# Designing a minibinder against a DUF7587 domain-containing protein

The target was a DUF7587 domain-containing protein from Beauveria bassiana, and the starting design was a 64-residue minibinder.

Target sequence: MGRSEYNVDVFYVSPGGYQDVAKPGEGITAAGKDEIDLELKRSSKEEVKRCLEKHWNNEDSSPLLSTYENEDHAYEIASRFLREGHTVTIVVIHLATISGKGFTWRKARPLIESLGLKILPGKIYRYSESERLFVHHIPDAAITEARQLTQDIIS

Starting design: MPKKYKIINVTLLLELDRADIEFEAIKEANADGKADYTAEEIAGMRRRLEAFRRFVNRELRKQR

The predicted pose of the binder on its target:
């Protein structure tokens, strides 16, 4: 049986507990409010390149939300937050619930390639293989599960 | 609160992350001429690290 582009789960990783990551009834909202169009209809290539570069360099106030289809990538990203002393939540998002609502997300790798982005920090290029980018918002209705990451206290 | 909420223990994931960082540092030292591990030694380290990664991923899948 084949898989449709929307019949998948993607994983969102954020520092904090679920209440810090998502608002009941609203879902997940990006920190940045800049208007950006990843379909390049209302935004130039240069505007989108700059937005993506800032996003992946972890600059504040990104209008983008990164999700990953490859669950192992999500845990690797989470380990970076954990190393910095954050609590971490992984949120599971089922894309079928946003099917037919236009392009609210784009695959990162085709976008990187079409824009000619060359230099990406760390392992960002590798993770981009499974990355789906949302602009501004992931609706609460698409969220099916939250996973709070914990660790043992070891002296 | 979503319909499904789980608590996942990631202690092994952090051990794997530490091992990844150490291996990258070893490769970097070798490339800079500050260490002289042979290609076979590096390959052995990589094999052990990848075996550990597979173990950690299996353990995480049991909780999900």
């Amino acid at each position: 049986m084949g898989r449709s582009e929307y019949n998948v789960d993607v994983f969102y990783v954020s520092p904090g507990g679920y209440q810090d990551v998502a608002k009941p009834g609203e879902g997940i909202t990006a920190a940045g409010k800049d208007e950006i169009d990843l379909e390049l209809k209302r935004s130039s290539k240069e505007e989108v390149k700059r937005c993506l570069e800032k996003h992946w360099n972890n600059e504040d106030s990104s209008p983008l939300l990164s999700t990953y289809e490859n669950e192992d990538h999500a845990y690797e990203i989470a380990s970076r937050f954990l190393r910095e002393g954050h609590t971490v939540t992984i949120v599971v998002i089922h894309l079928a619930t946003i099917s037919g609502k236009g392009f609210t997300w784009r695959k990162a790798r085709p976008l990187i390639e079409s824009l000619g982005l060359k230099i990406l920090p760390g392992k960002i290029y590798r993770y981009s293989e499974s990355e789906r980018l949302f602009v501004h918002h992931i609706p609460d209705a698409a969220i099916t599960e939250a996973r709070q990451l914990t660790q043992d206290i070891i002296s | 609160m979503p319909k499904k909420y789980k608590i996942i223990n990631v202690t092994l994931l952090l051990e794997l992350d530490r091992a990844d960082i150490e291996f990258e540092a070893i490769k970097e030292a070798n490339a800079d001429g500050k260490a002289d591990y042979t290609a076979e030694e590096i390959a052995g380290m990589r094999r052990r690290l990848e075996a550990f990664r597979r173990f950690v991923n299996r353990e995480l899948r049991k909780q999900r």

The binder's first strand paired with the target strand running from Thr144 to Thr150. Its first helix lay against the target's Tyr75, Ser79, Leu82 and Arg83, while its second helix and tail reached the target's Glu71, Asp72 and Tyr75. All structures and outcomes here are model predictions, untested by experiment.

Each mutant was made from, and compared with, the working design, meaning the best binder up to that point.

## The helices and the end of the strand

Histidine in place of Arg53, with lysine in place of Asn57, left the score essentially level, and the starting design was retained. Lys57 formed a salt bridge with the target's Asp72, but the binder's Arg61 lost its own, so one bridge may simply have replaced another. His53 gave up only a marginal contact with the target's Glu76.

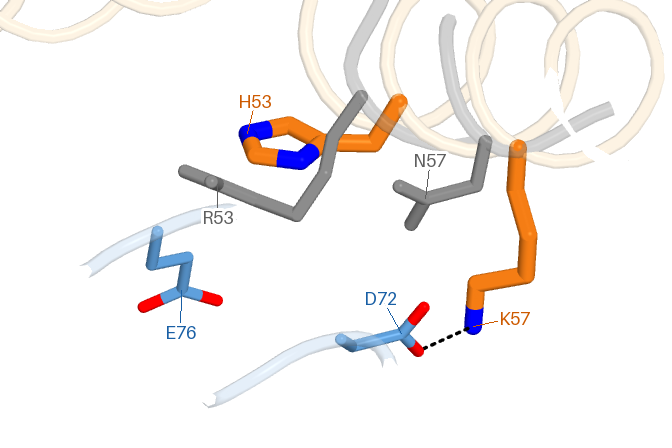
Lys57 and His53 near the target's Asp72 and Glu76, with old side chains gray, new ones orange and target residues blue. Dashes in these pictures mark polar contacts in a single prediction; the text counts only contacts that most of the models share.

Aspartate in place of Asn9 and phenylalanine in place of Leu13 were together expected to hurt. Asn9 had hydrogen-bonded to the target's Asp152, whereas Asp9 set a negative charge beside it, a plausible source of repulsion. Phe13 kept leucine's contacts with the target's Tyr75 and Ser79 and added Glu76.

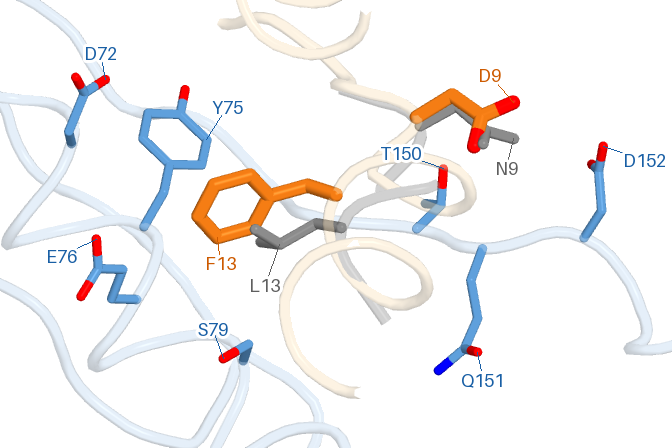
Phe13 and Asp9 with the target's Tyr75, Glu76, Ser79 and Asp152.

A mutant with serine in place of Asn9 and phenylalanine in place of Asp20 was inferior by the score. The shorter serine only grazed the target's Asp152, and the binder's Thr11 also lost its hydrogen bond to that residue's backbone. Phe20 found no lasting partner.

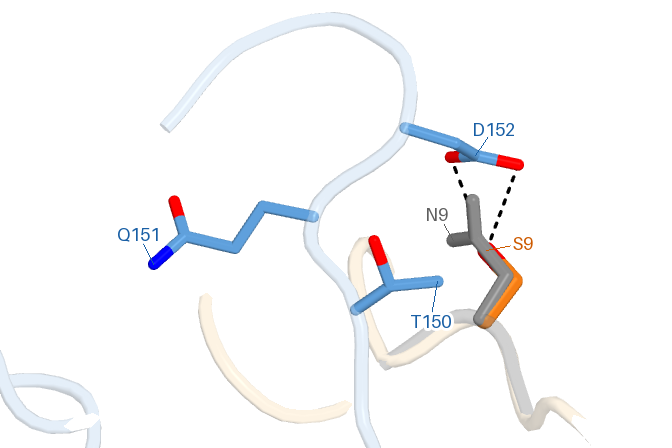
Ser9 beside the target's Thr150, Gln151 and Asp152.

## Along the paired strands

With valine in place of Lys6 and threonine in place of Ile7, the binder was predicted to bind more tightly, and this became the working design. Val6 gave up a salt bridge with the target's Glu145, kept the backbone hydrogen bonds to Ala146 and Gln148, and rested against Arg147. Thr7 touched the target's Thr150, as isoleucine had. Valine favors strand conformations, which may have helped, but the two mutations were not separated.

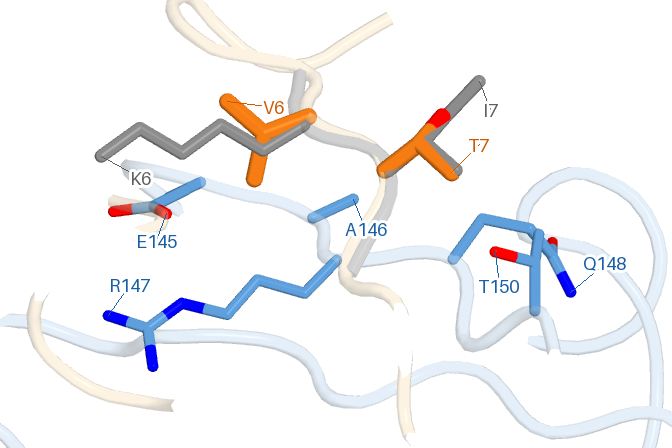
Val6 and Thr7 along the target strand from Glu145 to Thr150.

Phenylalanine in place of Tyr5, lysine in place of Val6 and asparagine in place of Asp36 made an inferior mutant by the score. Lys6 regained the bridge to the target's Glu145 but left Arg147. Phe5 lacked the hydroxyl for tyrosine's hydrogen bond to the target's Gln148, and position 36 had no stable target contact either way.

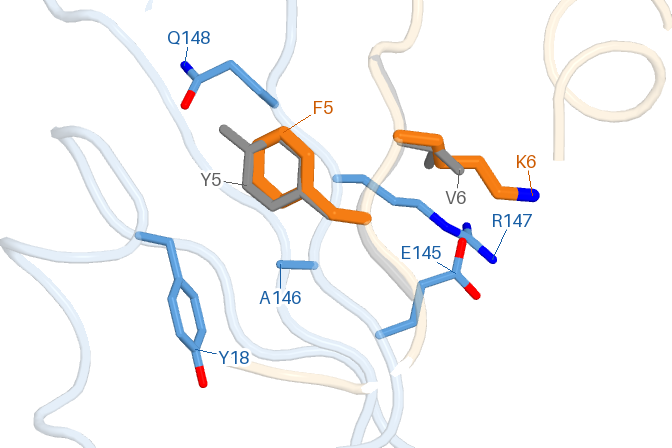
Lys6 and Phe5 with the target's Tyr18 and Glu145 to Gln148.

Tyrosine in place of Lys4, threonine in place of Leu13 and methionine in place of Arg53 were expected to hurt badly. Lys4 had lain against the target's Glu145 and Leu13 against Tyr75 and Ser79, while Arg53 hardly reached Glu76. The mutant could not be placed reliably, so no new contacts could explain the drop.

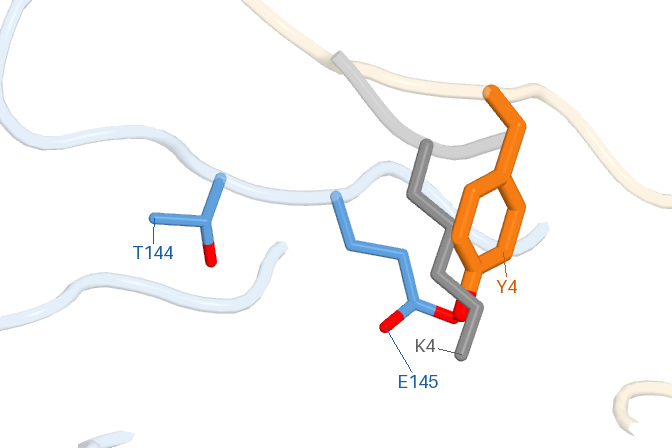
Tyrosine at binder position 4, with the target's Thr144 and Glu145.

Asparagine in place of Lys3, alongside glutamate in place of Val6, was predicted to weaken binding. Asn3 gained a backbone hydrogen bond with the target's Thr144. Glu6, however, lost the contact with the target's Arg147 and sat near Glu145, where like charges probably repelled.

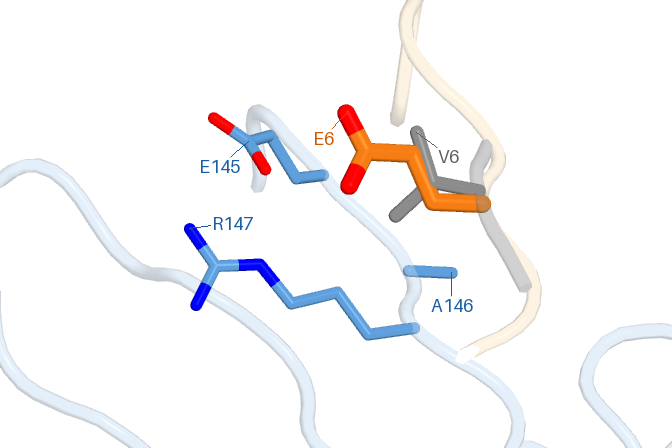
Glu6 beside the target's Glu145, Ala146 and Arg147.

Lysine in place of Val6, this time with threonine in place of Ile21, was inferior by the score. Lys6 both bridged to the target's Glu145 and touched Arg147, so its contacts did not explain the decline. The smaller Thr21 nearly lost the target's Arg83, against which isoleucine had rested.

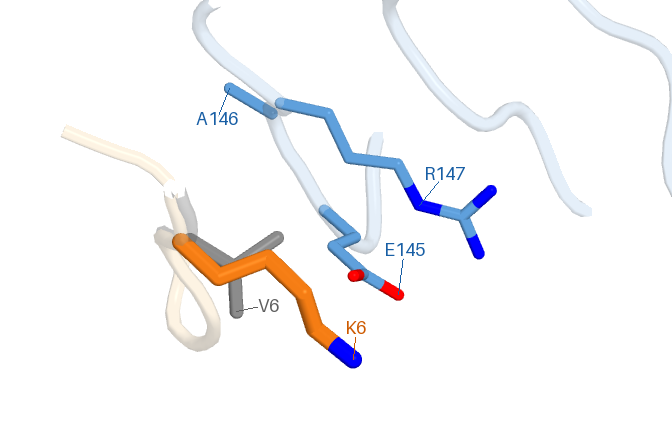
Lys6 beside the target's Glu145, Ala146 and Arg147.

Asparagine in place of Lys4 and lysine in place of Arg64 were expected to make little difference, and the working design stood. Asn4 preserved the backbone bonds to the target's Thr144 and Ala146 and the contact with Glu145. Lys64, still positive, maintained the salt bridge with the target's Glu71.

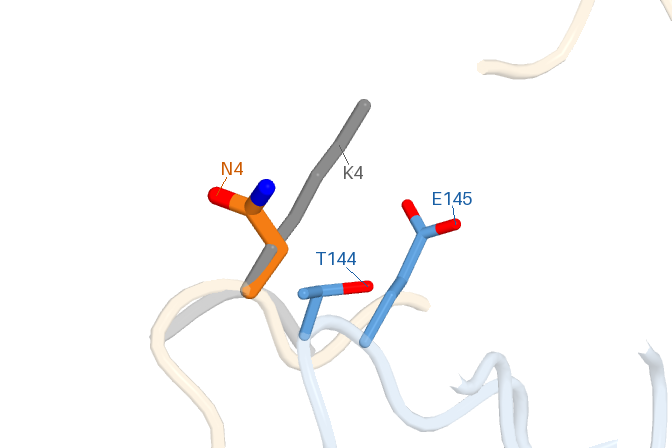
Asn4 next to the target's Thr144 and Glu145.

The mutant carrying leucine in place of Ile8 and alanine in place of Asn9 was predicted to bind far more weakly. Ile8 had nestled against the target's Arg147 and Leu149, with backbone bonds to Gln148 and Thr150. Leucine suits strands less well, and alanine cannot make asparagine's hydrogen bond to the target's Asp152. Either could have mattered, but no dependable pose emerged.

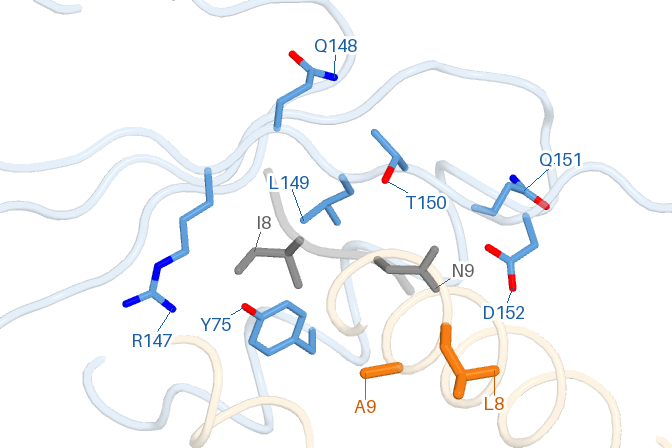
Leu8 and Ala9, laid onto the earlier design's pose, with the target's Tyr75 and Arg147 to Asp152.

## The binder's two ends

Serine in place of Pro2, combined with methionine in place of Arg64, was far inferior by the score. Ser2 lost proline's contacts with the target's Tyr18, Glu145 and Ala146. Met64 touched the target's Glu71, Tyr75 and Arg147 but, being uncharged, could not bridge to Glu71.

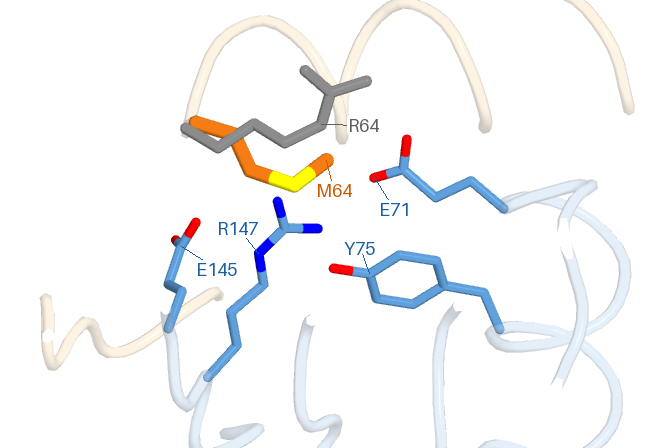
Met64 among the target's Glu71, Tyr75, Glu145 and Arg147.

Tyrosine in place of both Leu60 and Arg64 was expected to hurt severely. Tyr60 added a hydrogen bond to the target's Tyr75, but Tyr64 lost the Glu71 salt bridge. The binder's Ile8 also left the target's Leu149, suggesting that the bulky rings disturbed neighboring packing.

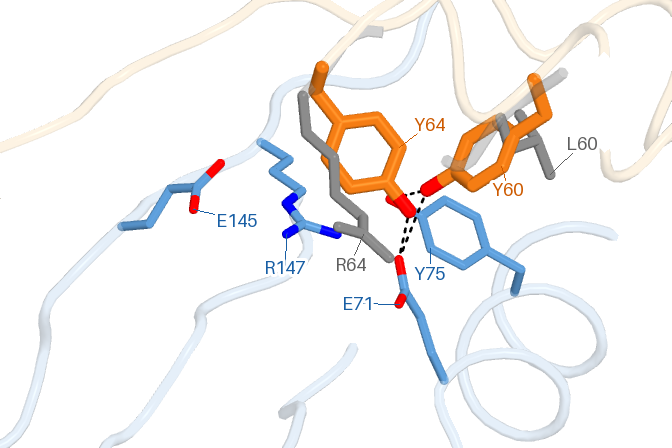
Tyr64 and Tyr60 with the target's Glu71, Tyr75, Glu145 and Arg147.

## The strand and its flanking contacts

With phenylalanine in place of both Lys4 and Leu13, predicted binding was much weaker. Phe4 kept its backbone bonds but no longer touched the target's acidic Glu145, a poor partner for a nonpolar ring. Phe13 traded the target's Ser79 for Glu76, and the binder's Pro2 slipped off the target's Tyr18 and Ala146.

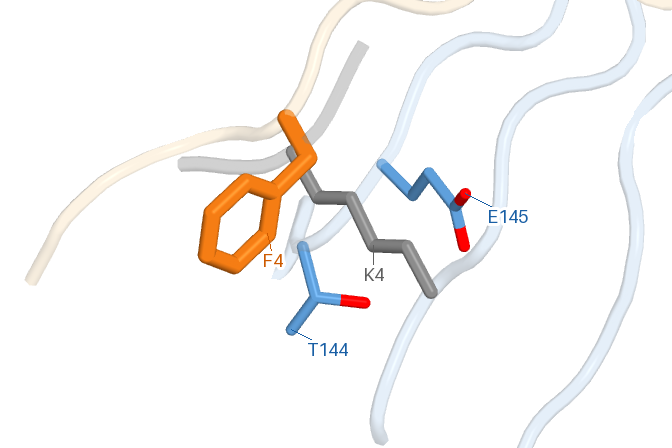
Phe4 near the target's Thr144 and Glu145.

Phenylalanine in place of Tyr5, serine in place of Ile8 and glutamate in place of Arg53 gave a far inferior score. The pose was too uncertain to read contacts from. Serine would remove most of the nonpolar bulk facing the target's Arg147 and Leu149, Glu53 might repel Glu76, and Phe5 could not keep the hydrogen bond to Gln148.

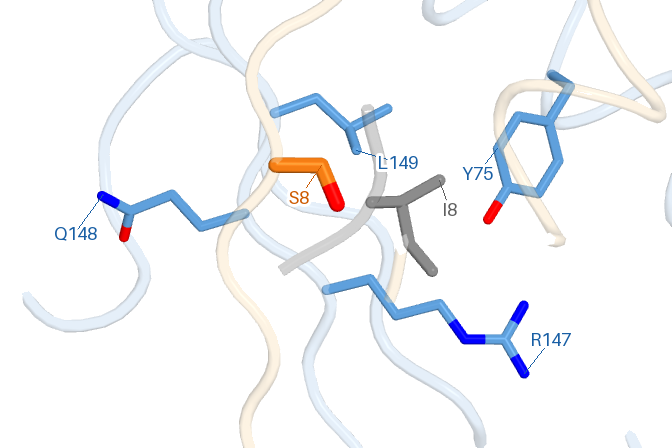
Serine at binder position 8, with the target's Tyr75, Arg147, Gln148 and Leu149.

Isoleucine in place of Val6, alanine in place of Asn9 and isoleucine in place of Arg18 were expected to hurt greatly. Ile6 reproduced valine's contacts, and Ile18 merely brushed the target's Arg83. Ala9 lost the hydrogen bond to the target's Asp152 and the whole binder shifted, making position 9 a likely, though unproven, contributor.

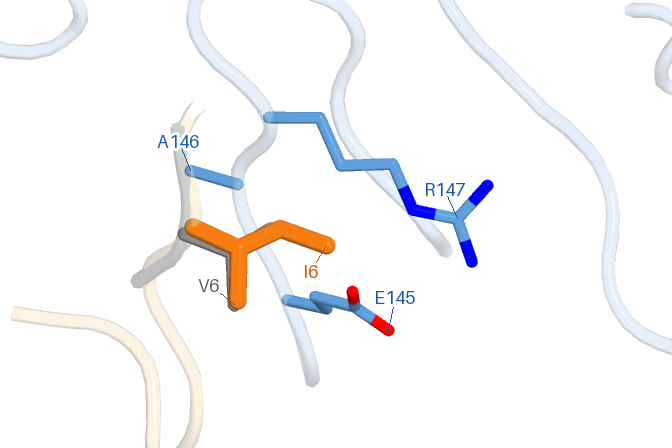
Ile6 beside the target's Glu145, Ala146 and Arg147.

Lysine in place of Pro2 and histidine in place of Arg61 yielded a mutant predicted to bind more weakly. Neither new residue held on to the target, so proline's contacts around the target's Tyr18 and arginine's salt bridge with Asp72 both disappeared. New bonds from the binder's Lys3 to the target's Asp140 apparently did not compensate.

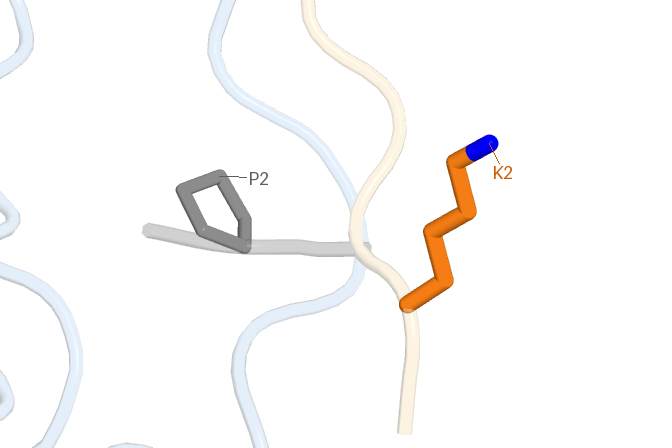
Lys2, with the old binder laid onto the new pose and no target residue close enough to be drawn.

Arginine in place of Lys4, methionine in place of Tyr5 and histidine in place of Asn57 were far superior by the score, and all were kept. Arg4 lost a backbone bond to the target's Thr144 but formed a salt bridge with Glu145. Met5 stayed against the target's Ala146 and released Gln148, so tyrosine's hydrogen bond there seemed dispensable. His57 still touched the target's Asp72 but hydrogen-bonded to Glu76 instead. Better pairing with these acidic residues may explain the gain, though no mutation was tested alone.

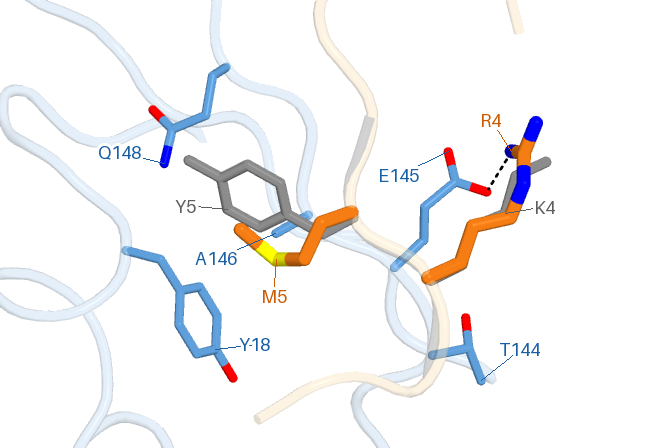
Arg4 and Met5 with the target's Tyr18, Thr144, Glu145, Ala146 and Gln148.

## What the target wants from a binder

That last mutant was the best overall, far superior to the start by the score and with a confidently predicted interface. It carried Arg4, Met5, Val6, Thr7 and His57.

Final design: MPKRMVTINVTLLLELDRADIEFEAIKEANADGKADYTAEEIAGMRRRLEAFRRFVHRELRKQR

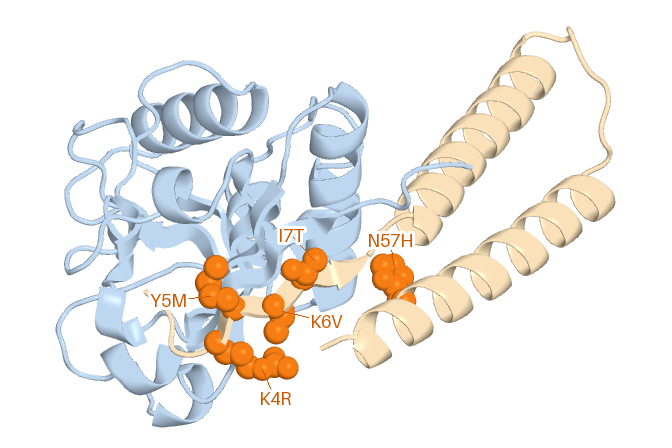
The final complex, with the target pale blue, the binder pale orange and side chains that differ from the start as orange spheres.

The predictions favored a binder strand paired with the target's Ala146 to Thr150, with valine at position 6, isoleucine at 8 against the target's Leu149, and asparagine at 9 bonded to Asp152. They also favored proline at 2 by the target's Tyr18, and a polar residue at 4 facing Glu145, arginine in the best design.

On the helical side, they favored leucines at binder positions 13 and 60 against the target's Tyr75, and isoleucine at 21 against Arg83. The target's acidic patch suited histidine at 57 for Glu76, arginine at 61 for Asp72, and arginine or lysine at 64 for Glu71. The binder's Leu14 and Asp17 contacted the target's Leu82 and Arg83, respectively, but were never varied.

The predictions disfavored acidic residues at binder positions 6 and 9, aromatic rings at 4, 13 and 60, replacement of Pro2, Ile8 or Asn9, and loss of the positive charge at 61 or 64. Because every mutant combined mutations, these preferences remain inferences.